The target was a DUF1902 domain-containing protein from Streptomyces. Its binding site consisted of strands bearing both charged and hydrophobic side chains, together with a neighbouring helical stretch.

Target sequence: MATTTYWTWIVECDEPGTGRRIASEGEVLAPLDATEQEIRQRLFPDLTAELQRRYGAGFQVEDLAPSCRFDRK

Starting binder, a nanobody: DVQLVESGGGLVQAGGSLRLSCAASGFTFSKYVMYWGRQAPGKGREWVSGIFAKTGRTAYASSVKGRFTISRDNAKNTLYLQMNNLKPEDTALYYCVKPPVPNIMIEGDTDEDAYWGQGTQVTVSS

Predicted structure:
């Protein structure tokens, strides 16, 4: 059984067309030995869904080349 | 019901200072990014500053950066704006703003889906 912990995350990118700075912060539960790629795979679908609700179905976080930081607690 | 009640506005001479407060209720204040916004007479709404709930990281419009400081006290459900070196251009109705989603900040955001309070008037004389 893998031990899990909270990972804190910060994601920053620019809104297409306007250049307005978008930032999001939060926590996600993941295994202690998770890689940043595995954390992205857990985080980015949820974040994409949130941005699509705000801006429309065409938004994808990955397409915005976001700056990301993930820290294990 | 969401309630945002701003206070601390007034008439002040250019170069002066004011501290605005916003008492928040009807939602979990400690989960939400919060903004200050303003509206000068005859102009559209302008985003002034934002602050994250947990980290306290902040962002400012370029017109106020270095002069205004946003802060929050999650235990008191209160948002603050310390305004220093005030200019006549800062004259406006100032609003406490709750975005519709809790953990996203967009600099410059004046989204109509956000909840805006009634506002407190700040008037800066020359």
């Amino acid at each position: 059984m893998a031990t899990t912990t909270y990972w804190t995350w910060i994601v920053e990118c620019d809104e297409p067309g306007t250049g307005r700075r978008i930032a999001s912060e939060g926590e996600v539960l993941a295994p202690l030995d998770a890689t940043e790629q595995e954390i992205r795979q857990r985080l980015f679908p949820d974040l994409t869904a949130e941005l699509q609700r705000r801006y429309g179905a065409g938004f994808q976080v990955e397409d915005l080349a976001p700056s990301c930081r993930f820290d294990r607690k | 019901d969401v309630q945002l009640v701003e206070s601390g506005g007034g008439l002040v001479q250019a170069g002066g200072s004011l501290r605005l407060s916003c008492a928040a209720s009807g939602f979990t204040f400690s989960k939400y990014v919060m903004y200050w916004g303003r509206q000068a007479p005859g102009k559209g709404r302008e985003w002034v500053s934002g602050i994250f709930a947990k980290t306290g990281r902040t962002a400012y419009a370029s017109s106020v950066k270095g002069r205004f400081t946003i802060s929050r006290d999650n235990a008191k459900n209160t948002l603050y704006l310390q305004m220093n070196n005030l200019k006549p251009e800062d004259t406006a109705l100032y609003y406490c703003v709750k975005p519709p989603v809790p953990n996203i900040m967009i600099e410059g955001d004046t989204d109509e889906d956000a909840y805006w309070g009634q506002g407190t008037q700040v008037t800066v004389s020359s």

All structures and effects described here came from computation, not experiment. Numbering runs sequentially along each chain, without an antibody scheme. The nanobody met the target through CDR2 (around positions 52–57) and CDR3 (around 101–113). Each trial altered the parent sequence, meaning the best binder up to that point, and was compared with it.

## Trial 1: Position 103

Glycine was put in place of Asn103, which made a backbone hydrogen bond with target Ser24. The variant came out behind in the prediction. Glycine kept that bond and added another to target Glu25, so the contacts did not explain the decline; extra loop flexibility may have contributed.

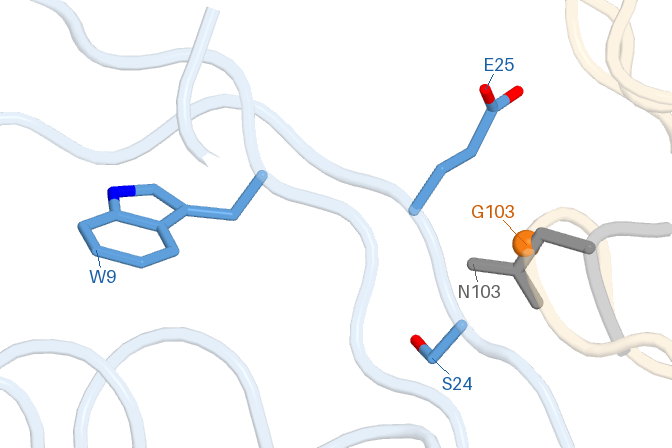
Glycine in place of Asn103 near target Ser24 and Glu25, with the old side chain gray, the new residue orange and the target blue. These views use one predicted model apiece and draw its polar contacts as dashes; the text goes by what most predictions agree on, which may be fewer bonds.

## Trial 2: Positions 52 and 103

Arginine went in place of Phe52, which lay against target Ala23, Ser24 and Glu25, and lysine in place of Asn103, a partner of Ser24. The pair was predicted to be very harmful. No reliable binding arrangement emerged, and neither replacement could be blamed individually.

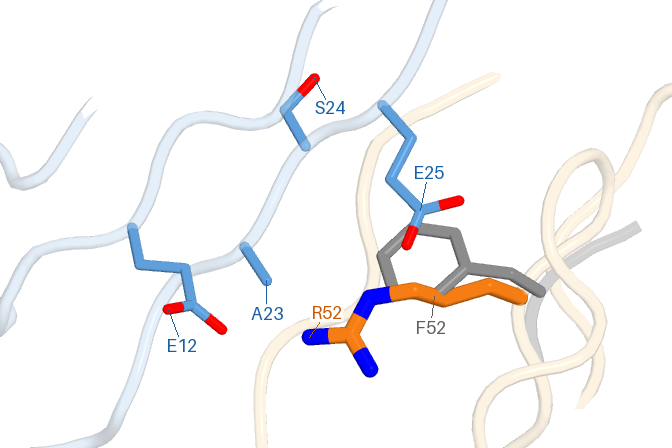
Arginine in place of Phe52, overlaid on the earlier pose near target Ala23, Ser24 and Glu25.

## Trial 3: Position 52

Leucine was tried in place of Phe52, the ring covering target residues 23–25. Predicted affinity increased, and this became the parent sequence. Leucine touched target Ile10, Ala23 and Glu25, while binder Lys54 and Asn103 gained contact with Glu25. Removing the ring probably let both loops settle closer.

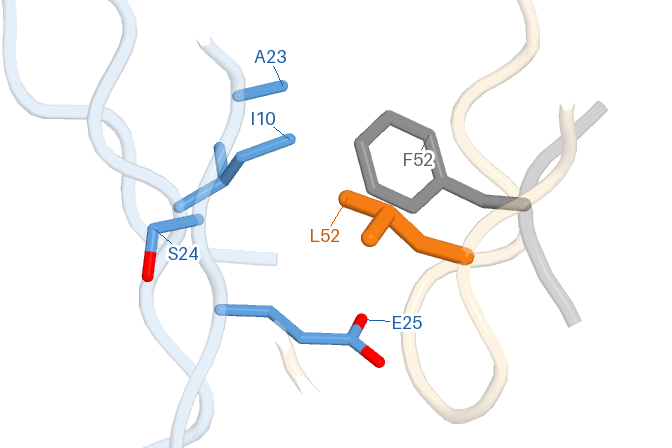
Leucine in place of Phe52, with target Ile10, Ala23 and Glu25.

## Trial 4: Positions 53 and 108

Tyrosine was introduced in place of Ala53 and tryptophan in place of Gly108. The old residues made backbone hydrogen bonds with target Glu25 and Arg20, respectively. The variant underperformed severely in silico. Its placement on the target was uncertain, perhaps because one or both large rings lacked room.

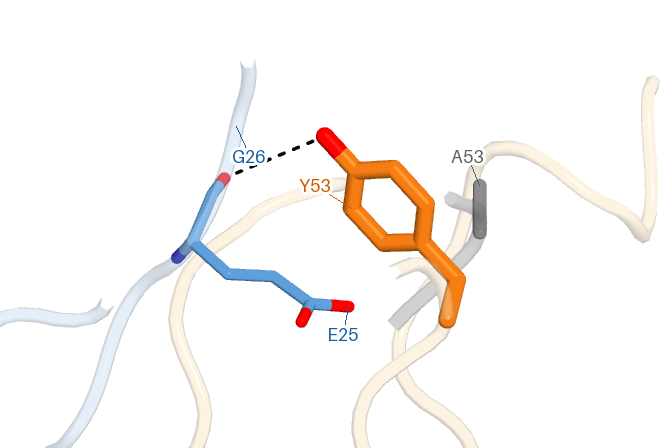
Tyrosine in place of Ala53, with target Glu25 and Gly26.

## Trial 5: Position 106

Tyrosine stood in place of Ile106, which had contacted target Arg20, Ile22 and Arg54. Predicted affinity decreased. The ring reached target Leu51 and Tyr55 but left Arg20, and binder Thr55 and Asn103 lost contacts with target Glu25. Accommodating it may have pulled the binder away from the strand.

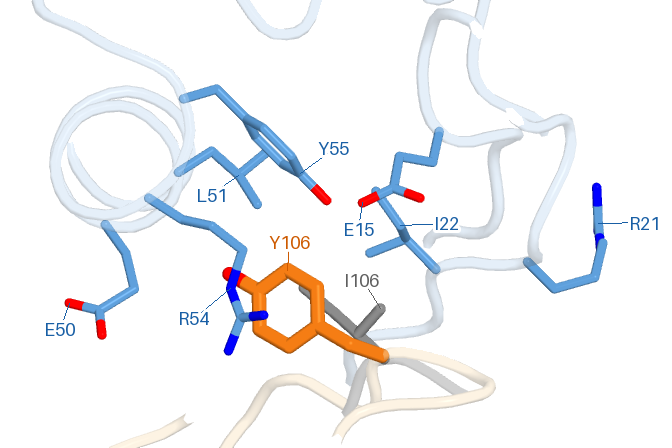
Tyrosine in place of Ile106, with target Ile22, Leu51, Arg54 and Tyr55.

## Trial 6: Positions 53 and 106

This trial combined glutamine in place of Ala53, which bonded to target Glu25, with alanine in place of Ile106, beside target Arg20, Ile22 and Arg54. It came out behind in the prediction. Glutamine kept the bond, but alanine only grazed the target, and binder Lys54 lost contact with target Glu25 and Glu27. Either loss could have mattered.

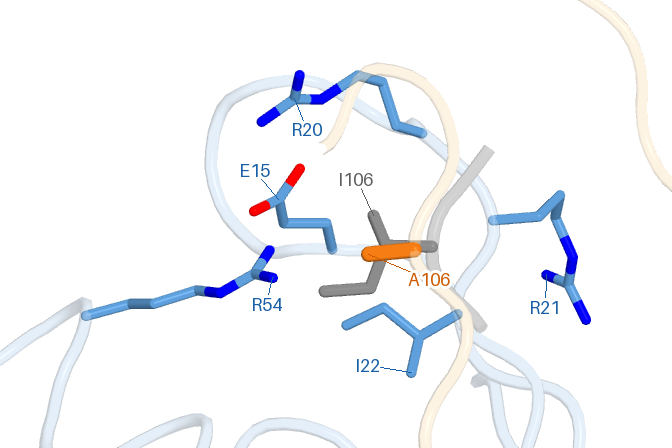
Alanine in place of Ile106, with target Arg20, Arg21 and Ile22.

## Trial 7: Positions 104 and 106

Leucine was put in place of Ile104, which touched target Glu50, and valine in place of Ile106, which touched target Arg20, Ile22 and Arg54. The variant outperformed the parent sequence in silico and succeeded it. Leucine nestled against target Ile22, Leu51 and Tyr55, valine kept Arg20 and Ile22, and binder Asn103 gained a hydrogen bond to target Ser24. Together the replacements probably covered this hydrophobic patch better.

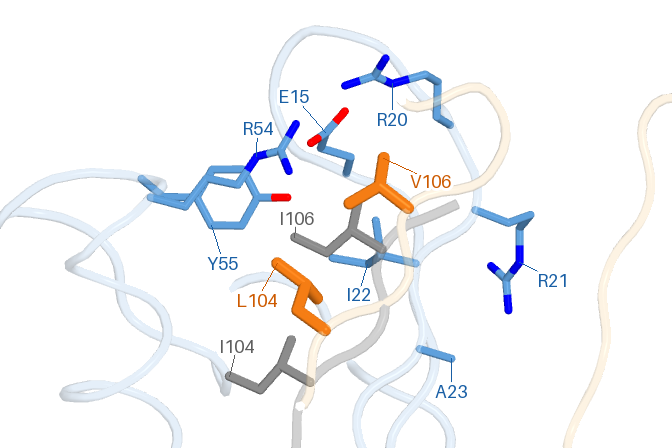
Leucine in place of Ile104 and valine in place of Ile106, with target Arg20, Ile22 and Tyr55.

## Trial 8: Position 104

Tyrosine went in place of Leu104, the residue against target Ile22, Leu51 and Tyr55. Predicted affinity decreased sharply. Tyrosine hydrogen-bonded to Tyr55 but lost Leu51, and binder Asn103 lost its added bond to target Ser24. The patch apparently suited a large, polar-tipped ring poorly.

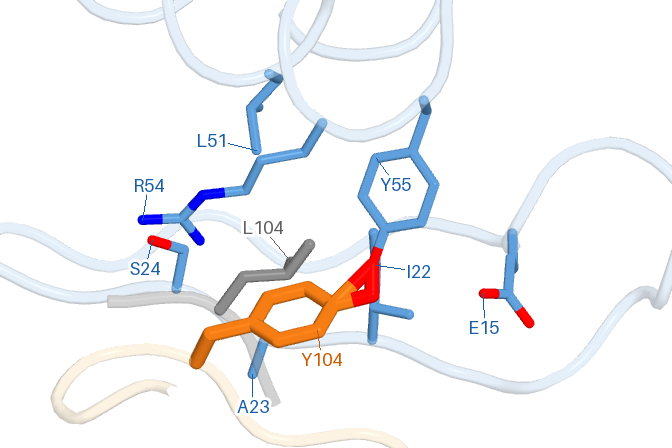
Tyrosine in place of Leu104, with target Ile22, Arg54 and Tyr55.

## Trial 9: Position 52

Phenylalanine returned in place of Leu52, which now touched target Ile10 and Glu25. The variant came out far behind in the prediction. The ring regained its original contacts, but binder Ala53 and Lys54 lost their backbone hydrogen bonds to Glu25, suggesting that it held CDR2 off the strand.

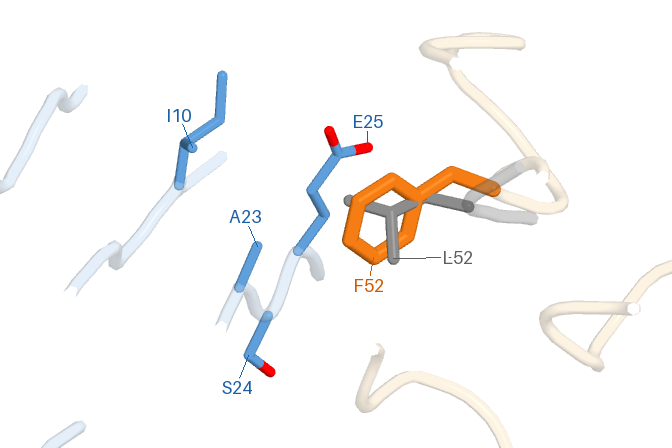
Phenylalanine in place of Leu52, with target Ala23, Ser24 and Glu25.

## Trial 10: Position 105

Phenylalanine was tried in place of Met105, whose backbone paired with that of target Ala23. This was predicted to be very harmful. The pairing survived and the ring touched Ala23, but binder Asn103 lost bonds to target Ser24 and Glu25, and binder Arg57 approached the like-charged target Arg69. The ring probably displaced its neighbours.

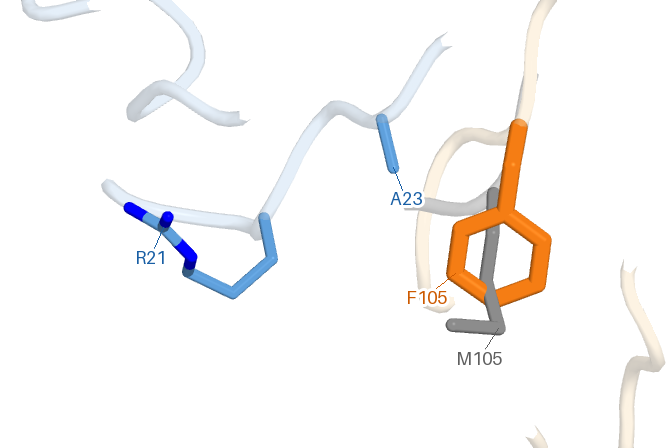
Phenylalanine in place of Met105, with target Arg21 and Ala23.

## Trial 11: Positions 106 and 107

Isoleucine was put in place of both Val106, which touched target Arg20 and Ile22, and Glu107, whose backbone paired with target Arg21. The variant underperformed badly in silico. The binder shifted, residue 107 paired with target Ala23 instead, and binder residues 53–55 lost their backbone bonds to target Glu25. This slip along the strand probably accounted for the decline.

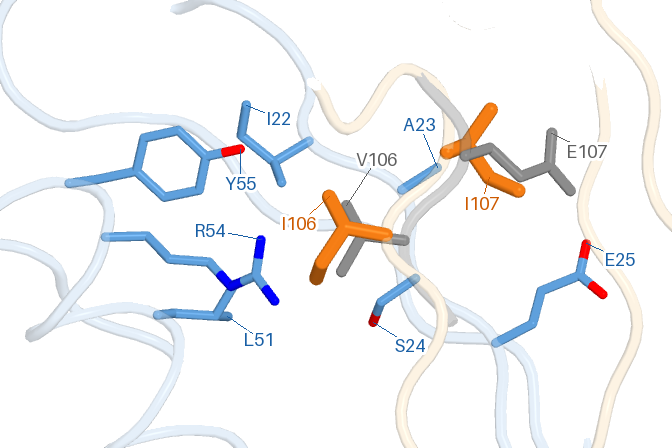
Isoleucine in place of Val106 and Glu107 near target Ala23, Glu25 and Arg54, with the old binder overlaid on the new pose.

## Trial 12: Position 52

Serine went in place of Leu52, the neighbour of target Ile10 and Glu25. A large decrease in affinity was predicted. Serine hydrogen-bonded to Glu25 but lost Ile10, and binder Leu104 left target Ile22 and Tyr55. A small polar group seemingly could not supply the hydrophobic support of leucine.

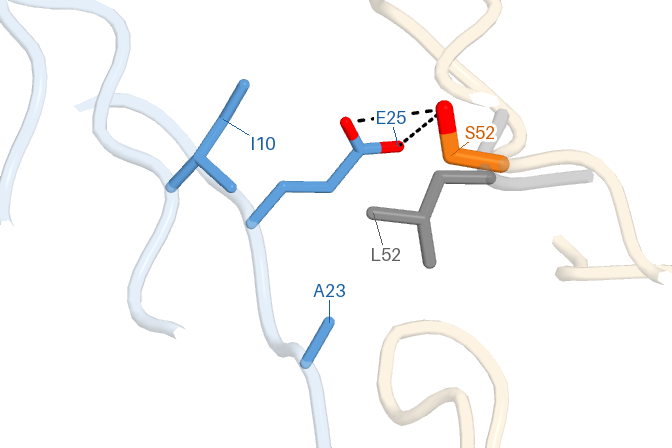
Serine in place of Leu52, with target Ile10, Ala23 and Glu25.

## Trial 13: Positions 57 and 112

Lysine was introduced in place of Arg57, which touched target Ile10 and formed a salt bridge with target Glu12. Aspartate went in place of Glu112, which had no consistent partner. The pair was predicted to be helpful and entered the parent sequence. Lysine kept both interactions and added target Ala23, while Asp112 still had no steady contact. Binder Asp111 gained a salt bridge to target Arg20 as binder Asp109 lost one to target Arg54. The slimmer lysine may have fitted better, although it was never tested alone.

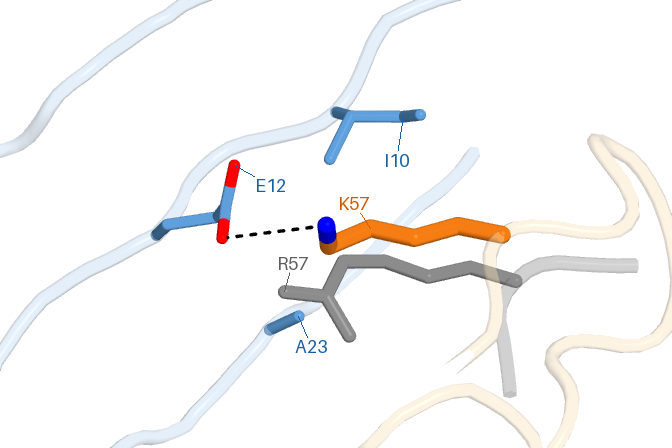
Lysine in place of Arg57, with target Ile10, Glu12 and Ala23.

## Trial 14: Positions 107 and 109

Arginine stood in place of Glu107, the backbone partner of target Arg21, and threonine in place of Asp109, which only brushed target Arg20. Predicted affinity decreased. The binder docked differently, with arginine pairing with target Ala23 and forming a salt bridge to target Glu25, and threonine bonding to target Arg54. These gains apparently did not compensate for the original alignment.

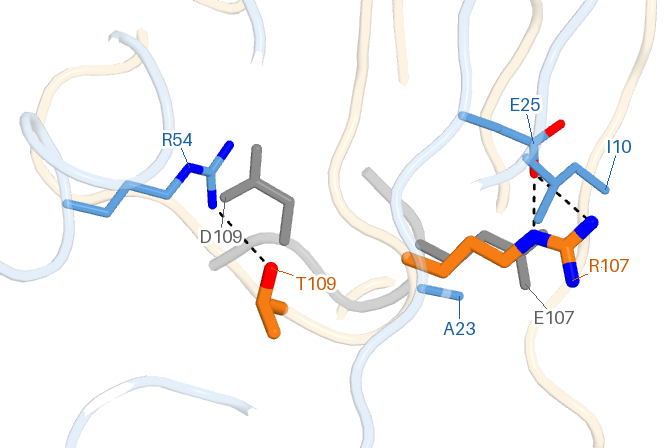
Arginine in place of Glu107 and threonine in place of Asp109 near target Ala23, Glu25 and Arg54, with the old binder overlaid on the new pose.

## Trial 15: Position 104

Valine was tried in place of Leu104, then touching target Ile22 and Tyr55. The variant underperformed in silico. Valine reached only target Leu51, and binder Asn103 lost hydrogen bonds to target Ser24 and Glu50. The side chain was probably too short to span the patch.

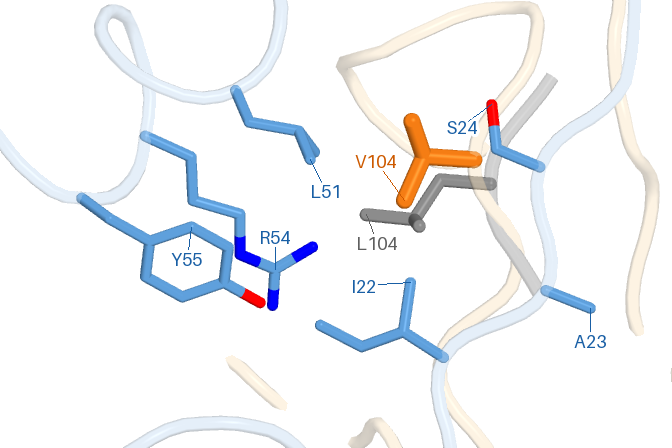
Valine in place of Leu104, with target Ile22, Leu51 and Tyr55.

## Trial 16: Positions 54 and 107

Arginine went in place of binder Lys54, which lay along target residues 25–27 and formed a salt bridge with Glu27. Valine went in place of Glu107, beside target Arg21. The combination came out far behind in the prediction. The salt bridge and both backbone bonds survived, but arginine covered less of the strand and nearby contacts were lost. Removing a negative charge near Arg21 may also have hurt.

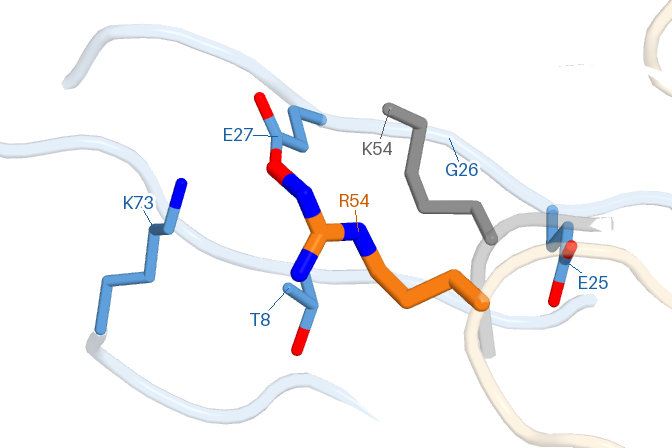
Arginine in place of binder Lys54, with target Glu25, Gly26 and Glu27.

## Trial 17: Position 108

Proline was put in place of Gly108, which made only slight contact with target Arg20. Predicted affinity decreased greatly. Proline touched and hydrogen-bonded to Arg20, but binder Asn103 lost bonds to target Ser24 and Glu50, and binder Leu104 left target Ile22. The rigid ring probably distorted CDR3.

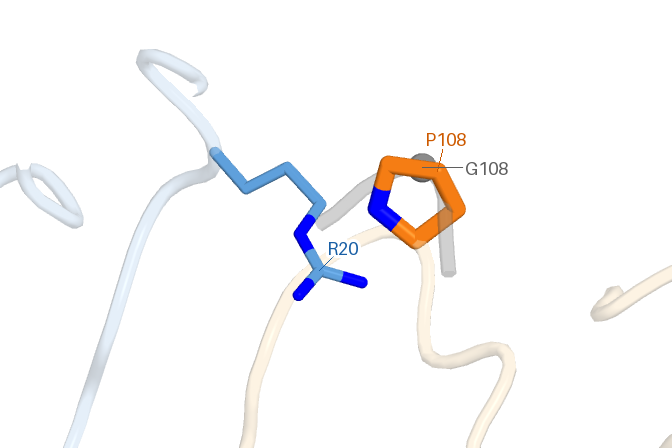
Proline in place of Gly108, with target Arg20.

## Trial 18: Positions 52 and 54

Methionine went in place of Leu52, which touched target Glu25, and isoleucine in place of binder Lys54, the salt-bridge partner of target Glu27. The pair was predicted to be harmless, with no clear gain, so the parent sequence stayed. Methionine spread over target Ile10 and residues 23–25, while isoleucine touched target Thr8, Glu25 and Gly26. The added packing may have offset the lost salt bridge.

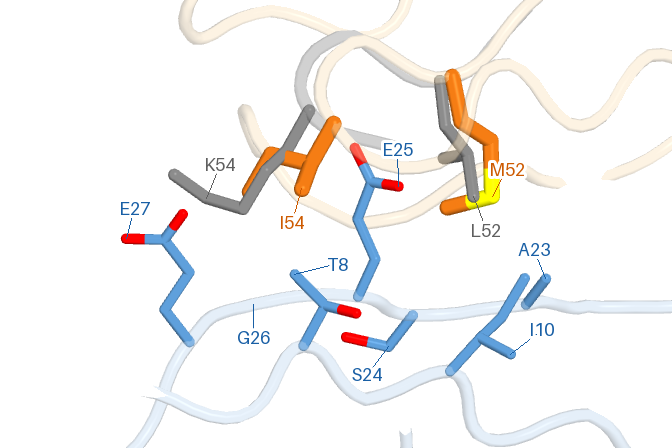
Methionine in place of Leu52 and isoleucine in place of Lys54, with target Thr8, Ile10, Glu25 and Glu27.

## The resulting design

The best design was that of trial 13, carrying Leu52, Lys57, Leu104, Val106 and Asp112. It came out far ahead of the starting nanobody in the prediction, with a confidently modelled interface.

Final sequence: DVQLVESGGGLVQAGGSLRLSCAASGFTFSKYVMYWGRQAPGKGREWVSGILAKTGKTAYASSVKGRFTISRDNAKNTLYLQMNNLKPEDTALYYCVKPPVPNLMVEGDTDDDAYWGQGTQVTVSS

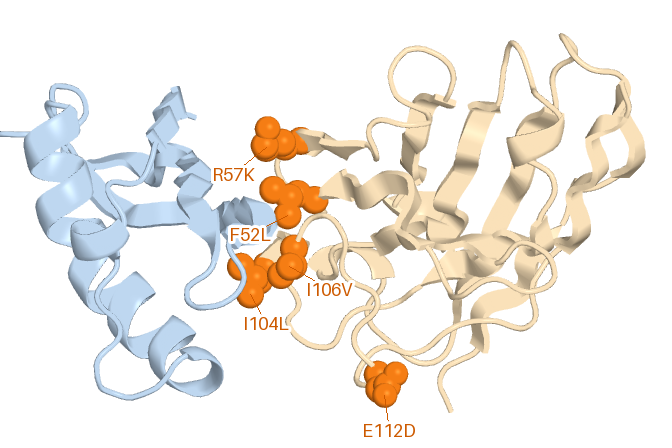
The final complex, with the target pale blue, the binder pale orange and the changed side chains as orange spheres.

The predictions favored a binder aligned along the target's strand, with the backbones of binder Asn103, Met105 and Glu107 paired to target Glu25, Ala23 and Arg21, and binder residues 53–55 also bonded to Glu25. Position 52 was best served by a medium-sized aliphatic side chain, either leucine or, alongside Ile54, methionine. Leucine at 104, accompanied by valine at 106, suited the patch around target Ile22 and Tyr55. Asn103 supplied hydrogen bonds to target Ser24 and Glu50, and Gly108 probably gave CDR3 the freedom it needed.

Complementary charges surrounded this core. Binder Lys57 and Lys54 faced target Glu12 and Glu27, while binder Asp111 and Asp113 engaged target Arg54, with Asp111 also reaching Arg20.

The predictions disfavored aromatic rings at 52 and 104–106, serine at 52, valine at 104, glycine at 103 and proline at 108. Every variant lacking Glu107 also fell behind, though each carried a second replacement. A new local contact was generally a poor trade when it disturbed the hydrogen bonds along the target's strand.